User: The target is a type VI secretion protein from Bacillota: MQNVIDQMEVQEFKKRNWKILGIINILSPSYHKLDSIYDVLKNDDRGTYKDYIYSVNFLVQEKYINIRNSASHKYEDLADCDDYSELEANLSSKGTRLLKGNIIDDMVTG
The starting nanobody, numbered sequentially along its chain, is: QVQLAETGGGLVQPGGARTLSCAASESIKRMLTMGWYRQAPGKPRELVAEILKGGYKEYGDSLKGRFTISRDNAANTVNLQMNNLAPEDTALYYCNAQTLVGRGLIDYWGQGTQVTVSS

This is the structural model for those sequences.
Amino acid sequence: MQNVIDQMEVQEFKKRNWKILGIINILSPSYHKLDSIYDVLKNDDRGTYKDYIYSVNFLVQEKYINIRNSASHKYEDLADCDDYSELEANLSSKGTRLLKGNIIDDMVTG
Amino acid sequence: QVQLAETGGGLVQPGGARTLSCAASESIKRMLTMGWYRQAPGKPRELVAEILKGGYKEYGDSLKGRFTISRDNAANTVNLQMNNLAPEDTALYYCNAQTLVGRGLIDYWGQGTQVTVSS
């Protein structure tokens, strides 16, 4: 039972990562608020806001998306940021190559 | 590294109220989440309430409305207001914090504080 539940959670994580990239891709090249991206995601994903932030952090750390403060336009690490309502993201060139199939990542599957 | 200290537990009459408080050794602004879990004898630990950066709140099933989580940045505490307590709420209540480290999360747990609702 635990092994099946763990596999389901990993599959949902992989799908969520792909969905987030897809949403950002439609909105690119413009930066968009993390909260706006989440509003779209939650129509098609059952994960919590925590699950969303975990996925966003993964995509930032893997350099698939760029993140910045919406006022200063400077990078802020999610671990150091006090207020996520100030953050916005767009798709990186690496993220674009992943969506086009030029990069393979088994933690990001559509 | 992060130490969490719970206060506010004890014996309570059915229908009563109680506030639990969790003090953190580091700024609660750094935490992705802070919240409360509980474990009754013979049961798995379950989410009671959690609050995330940005103010998002999640509650365990059927606890919304009776329980309220809030953050006090000035006191550096996370508080759980529990109303209309029933014997089913008897449990050891744990404070939890989660931080982002690299691509992952690290959990920190308090020692727990007992809430006992007696007839």

Model: Every structure and binding outcome here is a prediction from a modeled interface, not a measurement.

User: The first trial is K53I, in the binder's CDR2. The lysine hydrogen-bonds to the backbone of target C81 and rests against target Y84. Is binding predicted to survive intact?

Model: No, it weakens sharply, and no reliable bound arrangement emerges. Isoleucine cannot donate a side-chain hydrogen bond, so it probably loses the hold on this target loop. The starting design remains the incumbent, meaning the best so far.

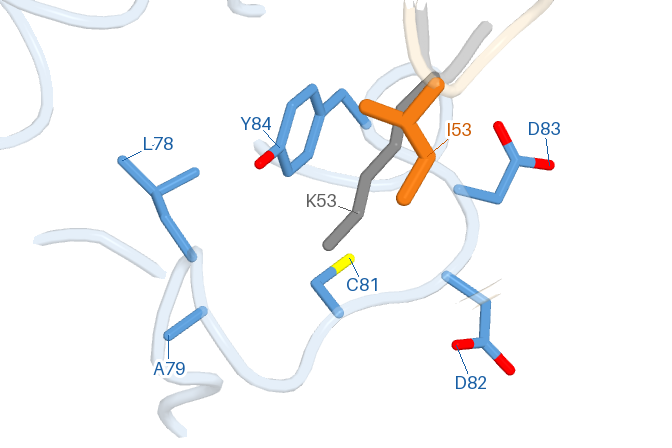
K53I overlaid on the earlier design's pose near target C81 and Y84, with the old side chain gray, the new one orange and target residues blue. These views use one predicted model apiece and draw its polar contacts as dashes; the discussion ignores those that don't recur across predictions.

User: K53R replaces the same lysine but keeps its charge. Is this variant a weaker or stronger predicted partner?

Model: Weaker, it appears. Arginine hydrogen-bonds to the target backbone at L78, A79 and C81, and to Y84, while lying against C81 and D82. Those contacts don't explain the decline, though its broader tip may fit less comfortably.

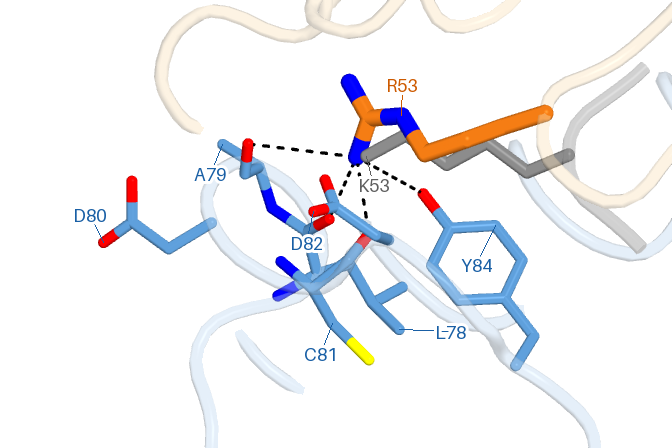
K53R beside target L78, A79, C81, D82 and Y84.

User: In CDR1, binder L32 nestles against target I53 and Y84. Does L32Y compromise predicted binding relative to the incumbent?

Model: Yes, severely, leaving no trustworthy pose. Tyrosine adds both a ring and a polar hydroxyl, and either could be awkward in this largely hydrophobic spot.

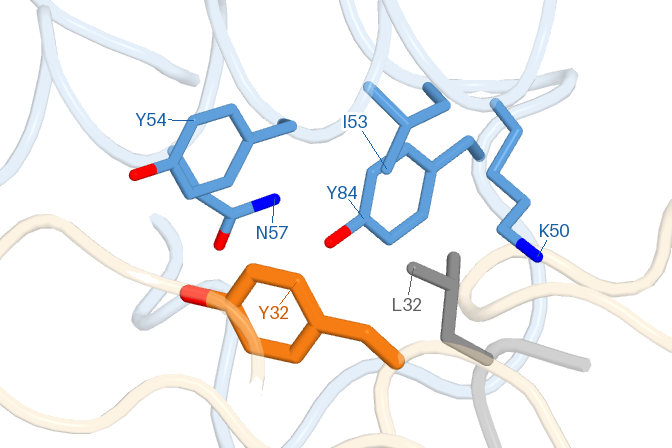
L32Y near target I53, Y54 and Y84.

User: The backbone of binder G102, in CDR3, hydrogen-bonds to target N57. Does modeled binding survive G102W?

Model: No, it falls steeply, and the complex cannot be placed with confidence. Tryptophan may be too bulky for such a close approach, or the loop may need glycine's freedom to bend.

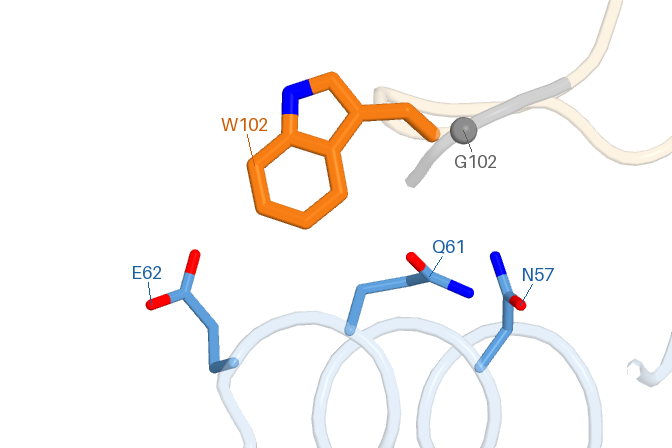
G102W near target N57, Q61 and E62.

User: Binder L105, also in CDR3, leans on target Y54. Does L105D make a weaker or stronger partner?

Model: Much weaker, the predictions say, with no dependable binding geometry. A short, charged side chain is probably a poor substitute for leucine against an aromatic ring.

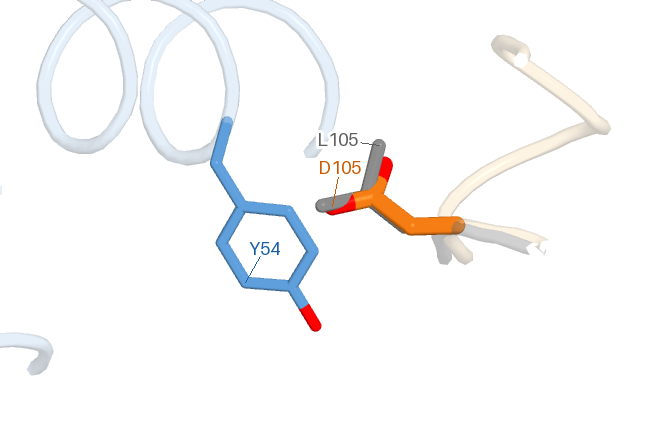
L105D overlaid on the earlier design's pose beside target Y54.

User: In CDR2, binder Y56 lies against target Y49. Does Y56R compromise computed binding?

Model: No, it's an improvement. Arginine keeps the Y49 contact and adds a salt bridge to target D35, its long stem and charged tip apparently serving one neighbor each. Binder K53 also gains contact with target D82 and a hydrogen bond to the A79 backbone. Y56R becomes the incumbent.

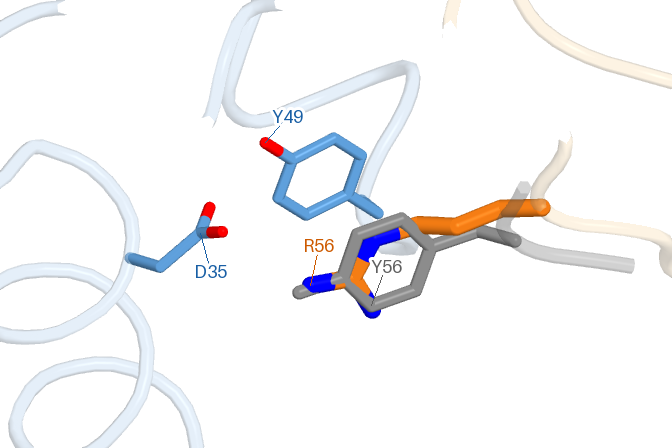
Y56R with target D35 and Y49.

User: In CDR3, binder R103 contacts target F58 and Q61 and forms a salt bridge with E62. Is binding expected to survive R103F intact?

Model: No, it weakens. Phenylalanine touches all three residues, and its backbone hydrogen-bonds to target Y54, but the salt bridge is gone. Either that loss or a bulky nonpolar ring beside polar Q61 and E62 could be responsible.

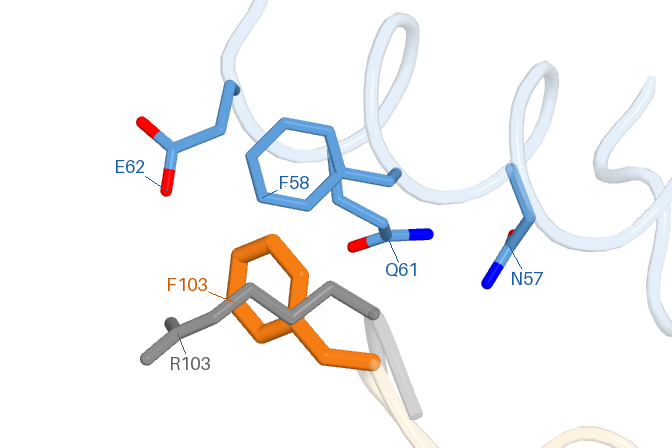
R103F near target F58, Q61 and E62.

User: In the incumbent, binder K53 hydrogen-bonds to the target backbone at L78, A79 and C81, and touches C81, D82 and Y84. Is K53W weaker or stronger?

Model: Far weaker by prediction, and no convincing pose is found. A rigid indole presumably cannot reach several backbone carbonyls as lysine's small amino group does.

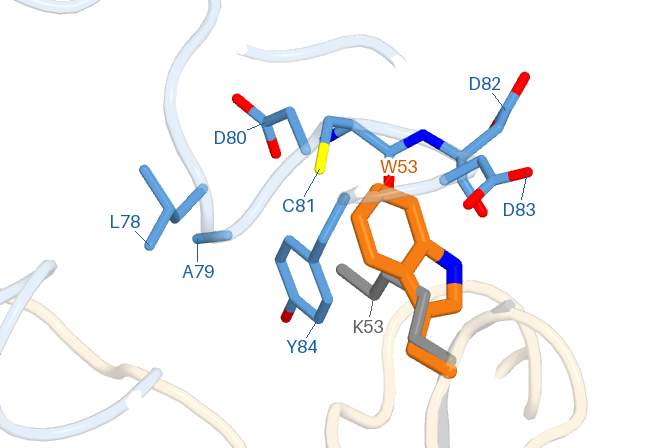
K53W overlaid on the earlier design's pose near target L78, A79, C81 and Y84.

User: K53A shortens that same loop-binding lysine to a methyl group. Does it compromise the predicted interaction?

Model: Yes, badly, again without a credible pose. Alanine is unlikely to clash, so the lysine's own reach and hydrogen bonds seem to matter.

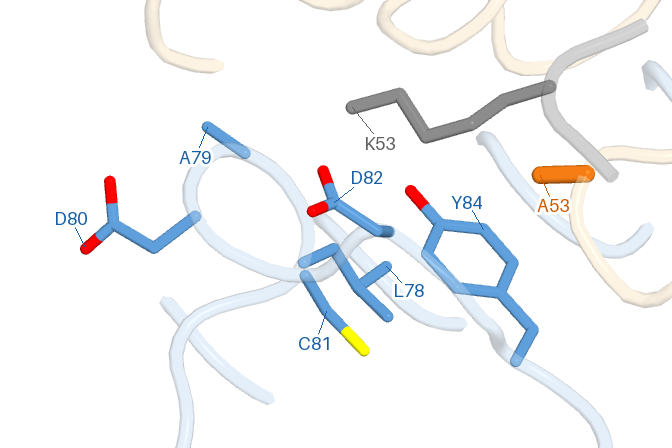
K53A near target L78, A79, C81 and Y84.

User: G102P replaces the binder glycine whose backbone bonds to target N57. Does binding come through intact in the model?

Model: No, it weakens. Proline only grazes target N57 and Q61, and binder V101 takes over the backbone hydrogen bond. Binder K53, L100 and R103 lose contact with target D82, A79 and F58, respectively. Proline is rigid and lacks a backbone NH, so it probably shifts the loop.

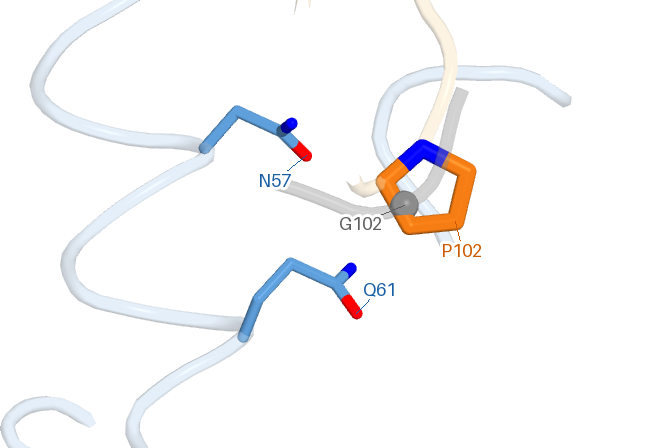
G102P beside target N57 and Q61.

User: Binder R56 pairs with target D35 and lies along Y49. Is R56V a weaker or stronger predicted partner?

Model: Much weaker, it appears. Valine still touches Y49 but forms no salt bridge, and binder K53 loses target D82. Lacking both arginine's charge and tyrosine's broad surface, valine likely offers too little here.

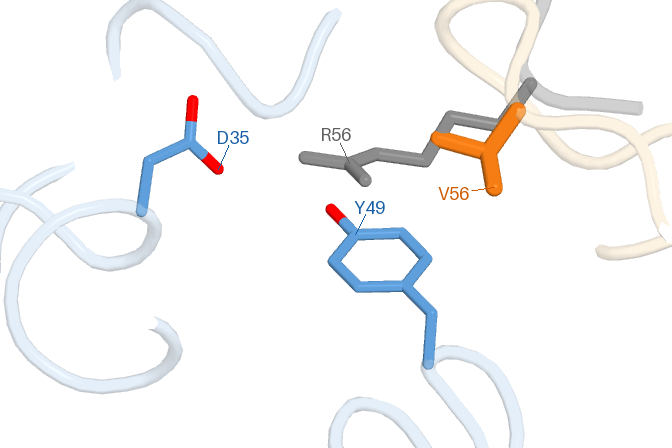
R56V with target D35 and Y49.

User: Binder G54, in CDR2, only brushes target D82 and D83. Does G54L compromise modeled binding?

Model: Yes, it does. Leucine settles against D83, while neighboring binder K53 loses its D82 contact. A greasy side chain probably gains little among aspartates and may disturb the turn.

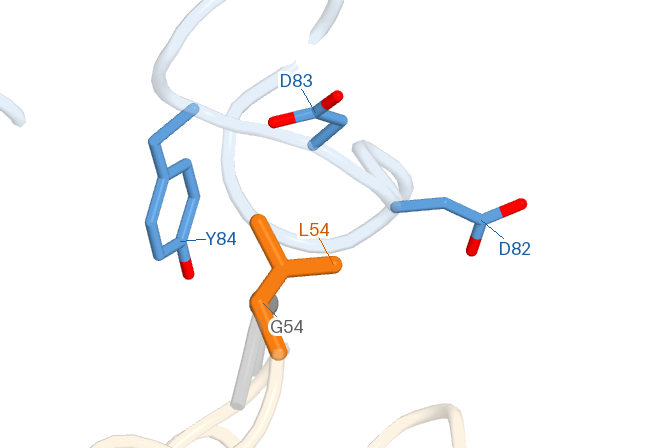
G54L near target D82, D83 and Y84.

User: R103S removes the binder arginine that touches target F58 and Q61 and pairs with E62. Is binding predicted to survive?

Model: Yes, essentially intact, though the incumbent stays. Serine retains the F58 and Q61 contacts without the salt bridge, and binder K53 loses target D82. The bridge therefore looks dispensable, which suggests that phenylalanine's trouble is its bulk or hydrophobicity.

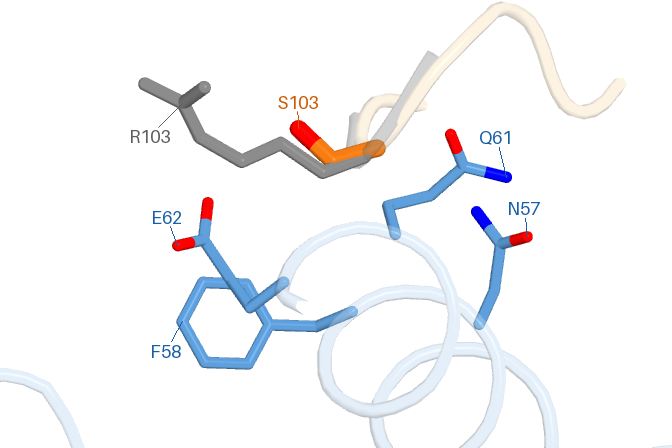
R103S near target F58, Q61 and E62.

User: Binder G104, in CDR3, makes only glancing contact with target Y54 and N57. Is G104V weaker or stronger?

Model: Far weaker, according to the model. Valine finds no lasting contact, and binder L100 loses target L78 and A79. This glycine may permit a loop shape that positions L100.

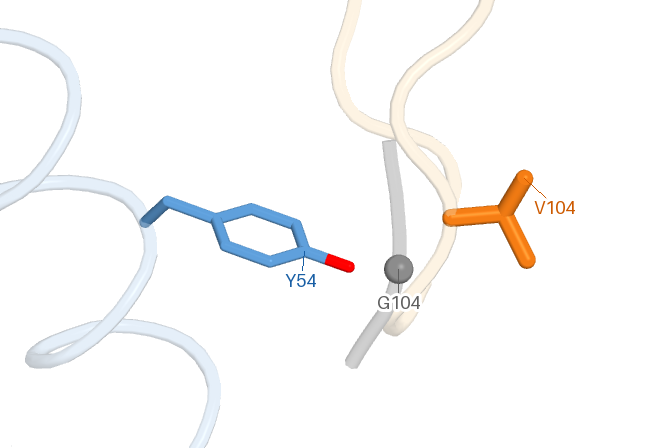
G104V near target Y54.

User: L105D returns, now alongside R56, again replacing the binder leucine on target Y54. Does it compromise predicted binding?

Model: Yes, although this time a pose holds. Aspartate touches and hydrogen-bonds to Y54, which binder L32 and L100 now also reach, while binder K53 loses target D82. The new bond apparently fails to repay the cost of placing a charge against the ring.

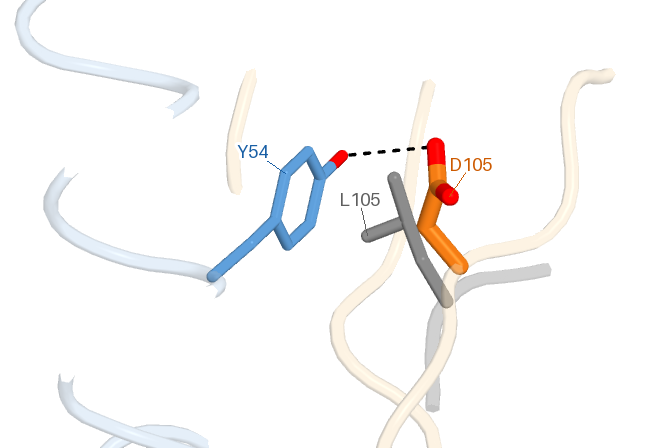
L105D beside target Y54.

User: L32I swaps the binder leucine against target I53 and Y84 for its isomer. Does computed binding survive intact?

Model: No, it drops sharply, with no reliable pose. Hydrophobicity alone seems insufficient, and isoleucine's branch next to the backbone may be the wrong shape for this spot.

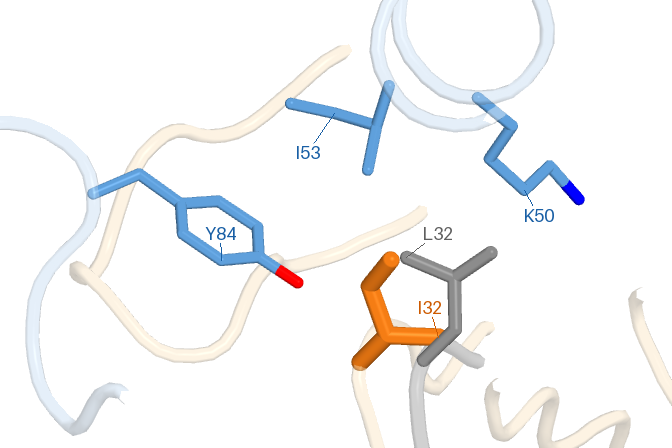
L32I near target K50, I53 and Y84.

User: Binder T33, in CDR1, sits against target K50. Is T33S a weaker or stronger predicted partner?

Model: Stronger, it appears. Serine scarcely touches K50, but binder L32 now contacts it, while binder L100 loses target A79. Removing a methyl group may let the neighbors settle better, though the contacts don't clearly explain the gain. The incumbent now carries T33S/Y56R.

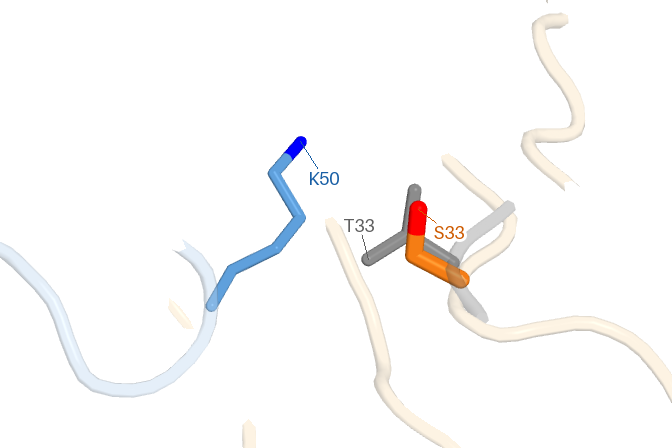
T33S beside target K50.

User: Binder L32 now touches target K50, I53 and Y84. Does L32F compromise modeled binding?

Model: No, it's an improvement, and it joins the incumbent. Phenylalanine keeps those contacts and adds target Y54, while binder L52 gains target Y84. A flat nonpolar ring seems to fill this patch well. Tyrosine's poor result may reflect its hydroxyl, but tyrosine and isoleucine are tested only beside T33, so room made by S33 could also matter.

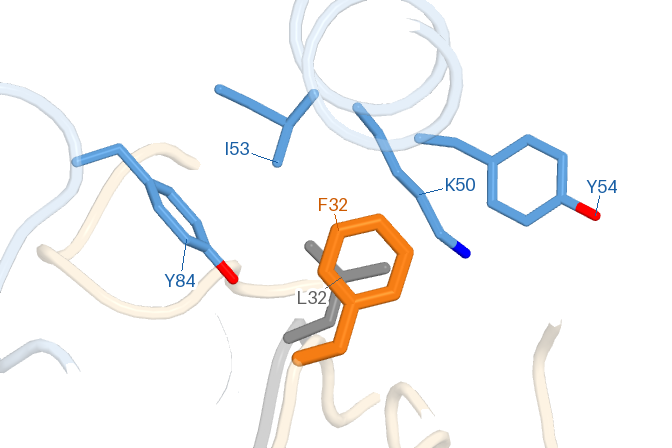
L32F among target K50, I53, Y54 and Y84.

User: Binder R30, in CDR1, just skims target A79. Is binding expected to survive R30K?

Model: Yes, about unchanged, so the incumbent stays. Lysine skims A79 too, as might be expected of a like-charged swap at the edge of the interface.

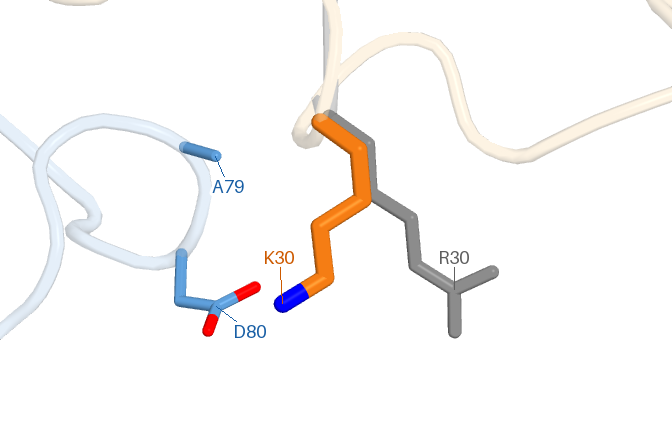
R30K near target A79 and D80.

User: Which design comes out best overall?

Model: L32F/T33S/Y56R, which has a confidently modeled interface and is predicted to bind far better than the start. Its sequence is: QVQLAETGGGLVQPGGARTLSCAASESIKRMFSMGWYRQAPGKPRELVAEILKGGRKEYGDSLKGRFTISRDNAANTVNLQMNNLAPEDTALYYCNAQTLVGRGLIDYWGQGTQVTVSS

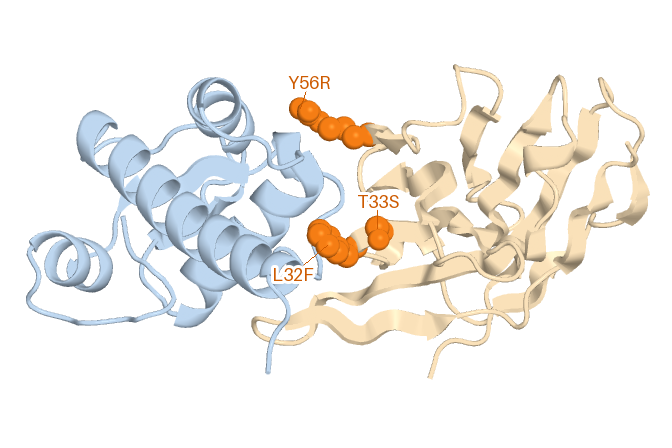
The whole final complex, with the target pale blue, the binder pale orange and side chains that differ from the start as orange spheres.

User: What does this target want from a binder?

Model: The predictions favor lysine at binder position 53, donating hydrogen bonds to the target backbone at L78, A79 and C81. Even arginine falls short there. At binder 56 they favor arginine, spanning target Y49 and D35. At binder 32 they favor phenylalanine against target K50, I53, Y54 and Y84, with a small serine next door at 33.

In CDR3, they favor leucine over aspartate at 105, against target Y54, and either arginine or serine at 103. Binder E50 and Q98 make polar contacts with target K50, and binder L52 and L100 add hydrophobic contact, but none of these four is tested by replacement.

They disfavor nonpolar residues at binder 53, tyrosine or isoleucine at 32 (at least beside T33), valine at 56 and phenylalanine at 103. They also favor keeping the binder's glycines at 54, 102 and 104, where every replacement tried weakens predicted binding, probably through crowding or a change in loop shape.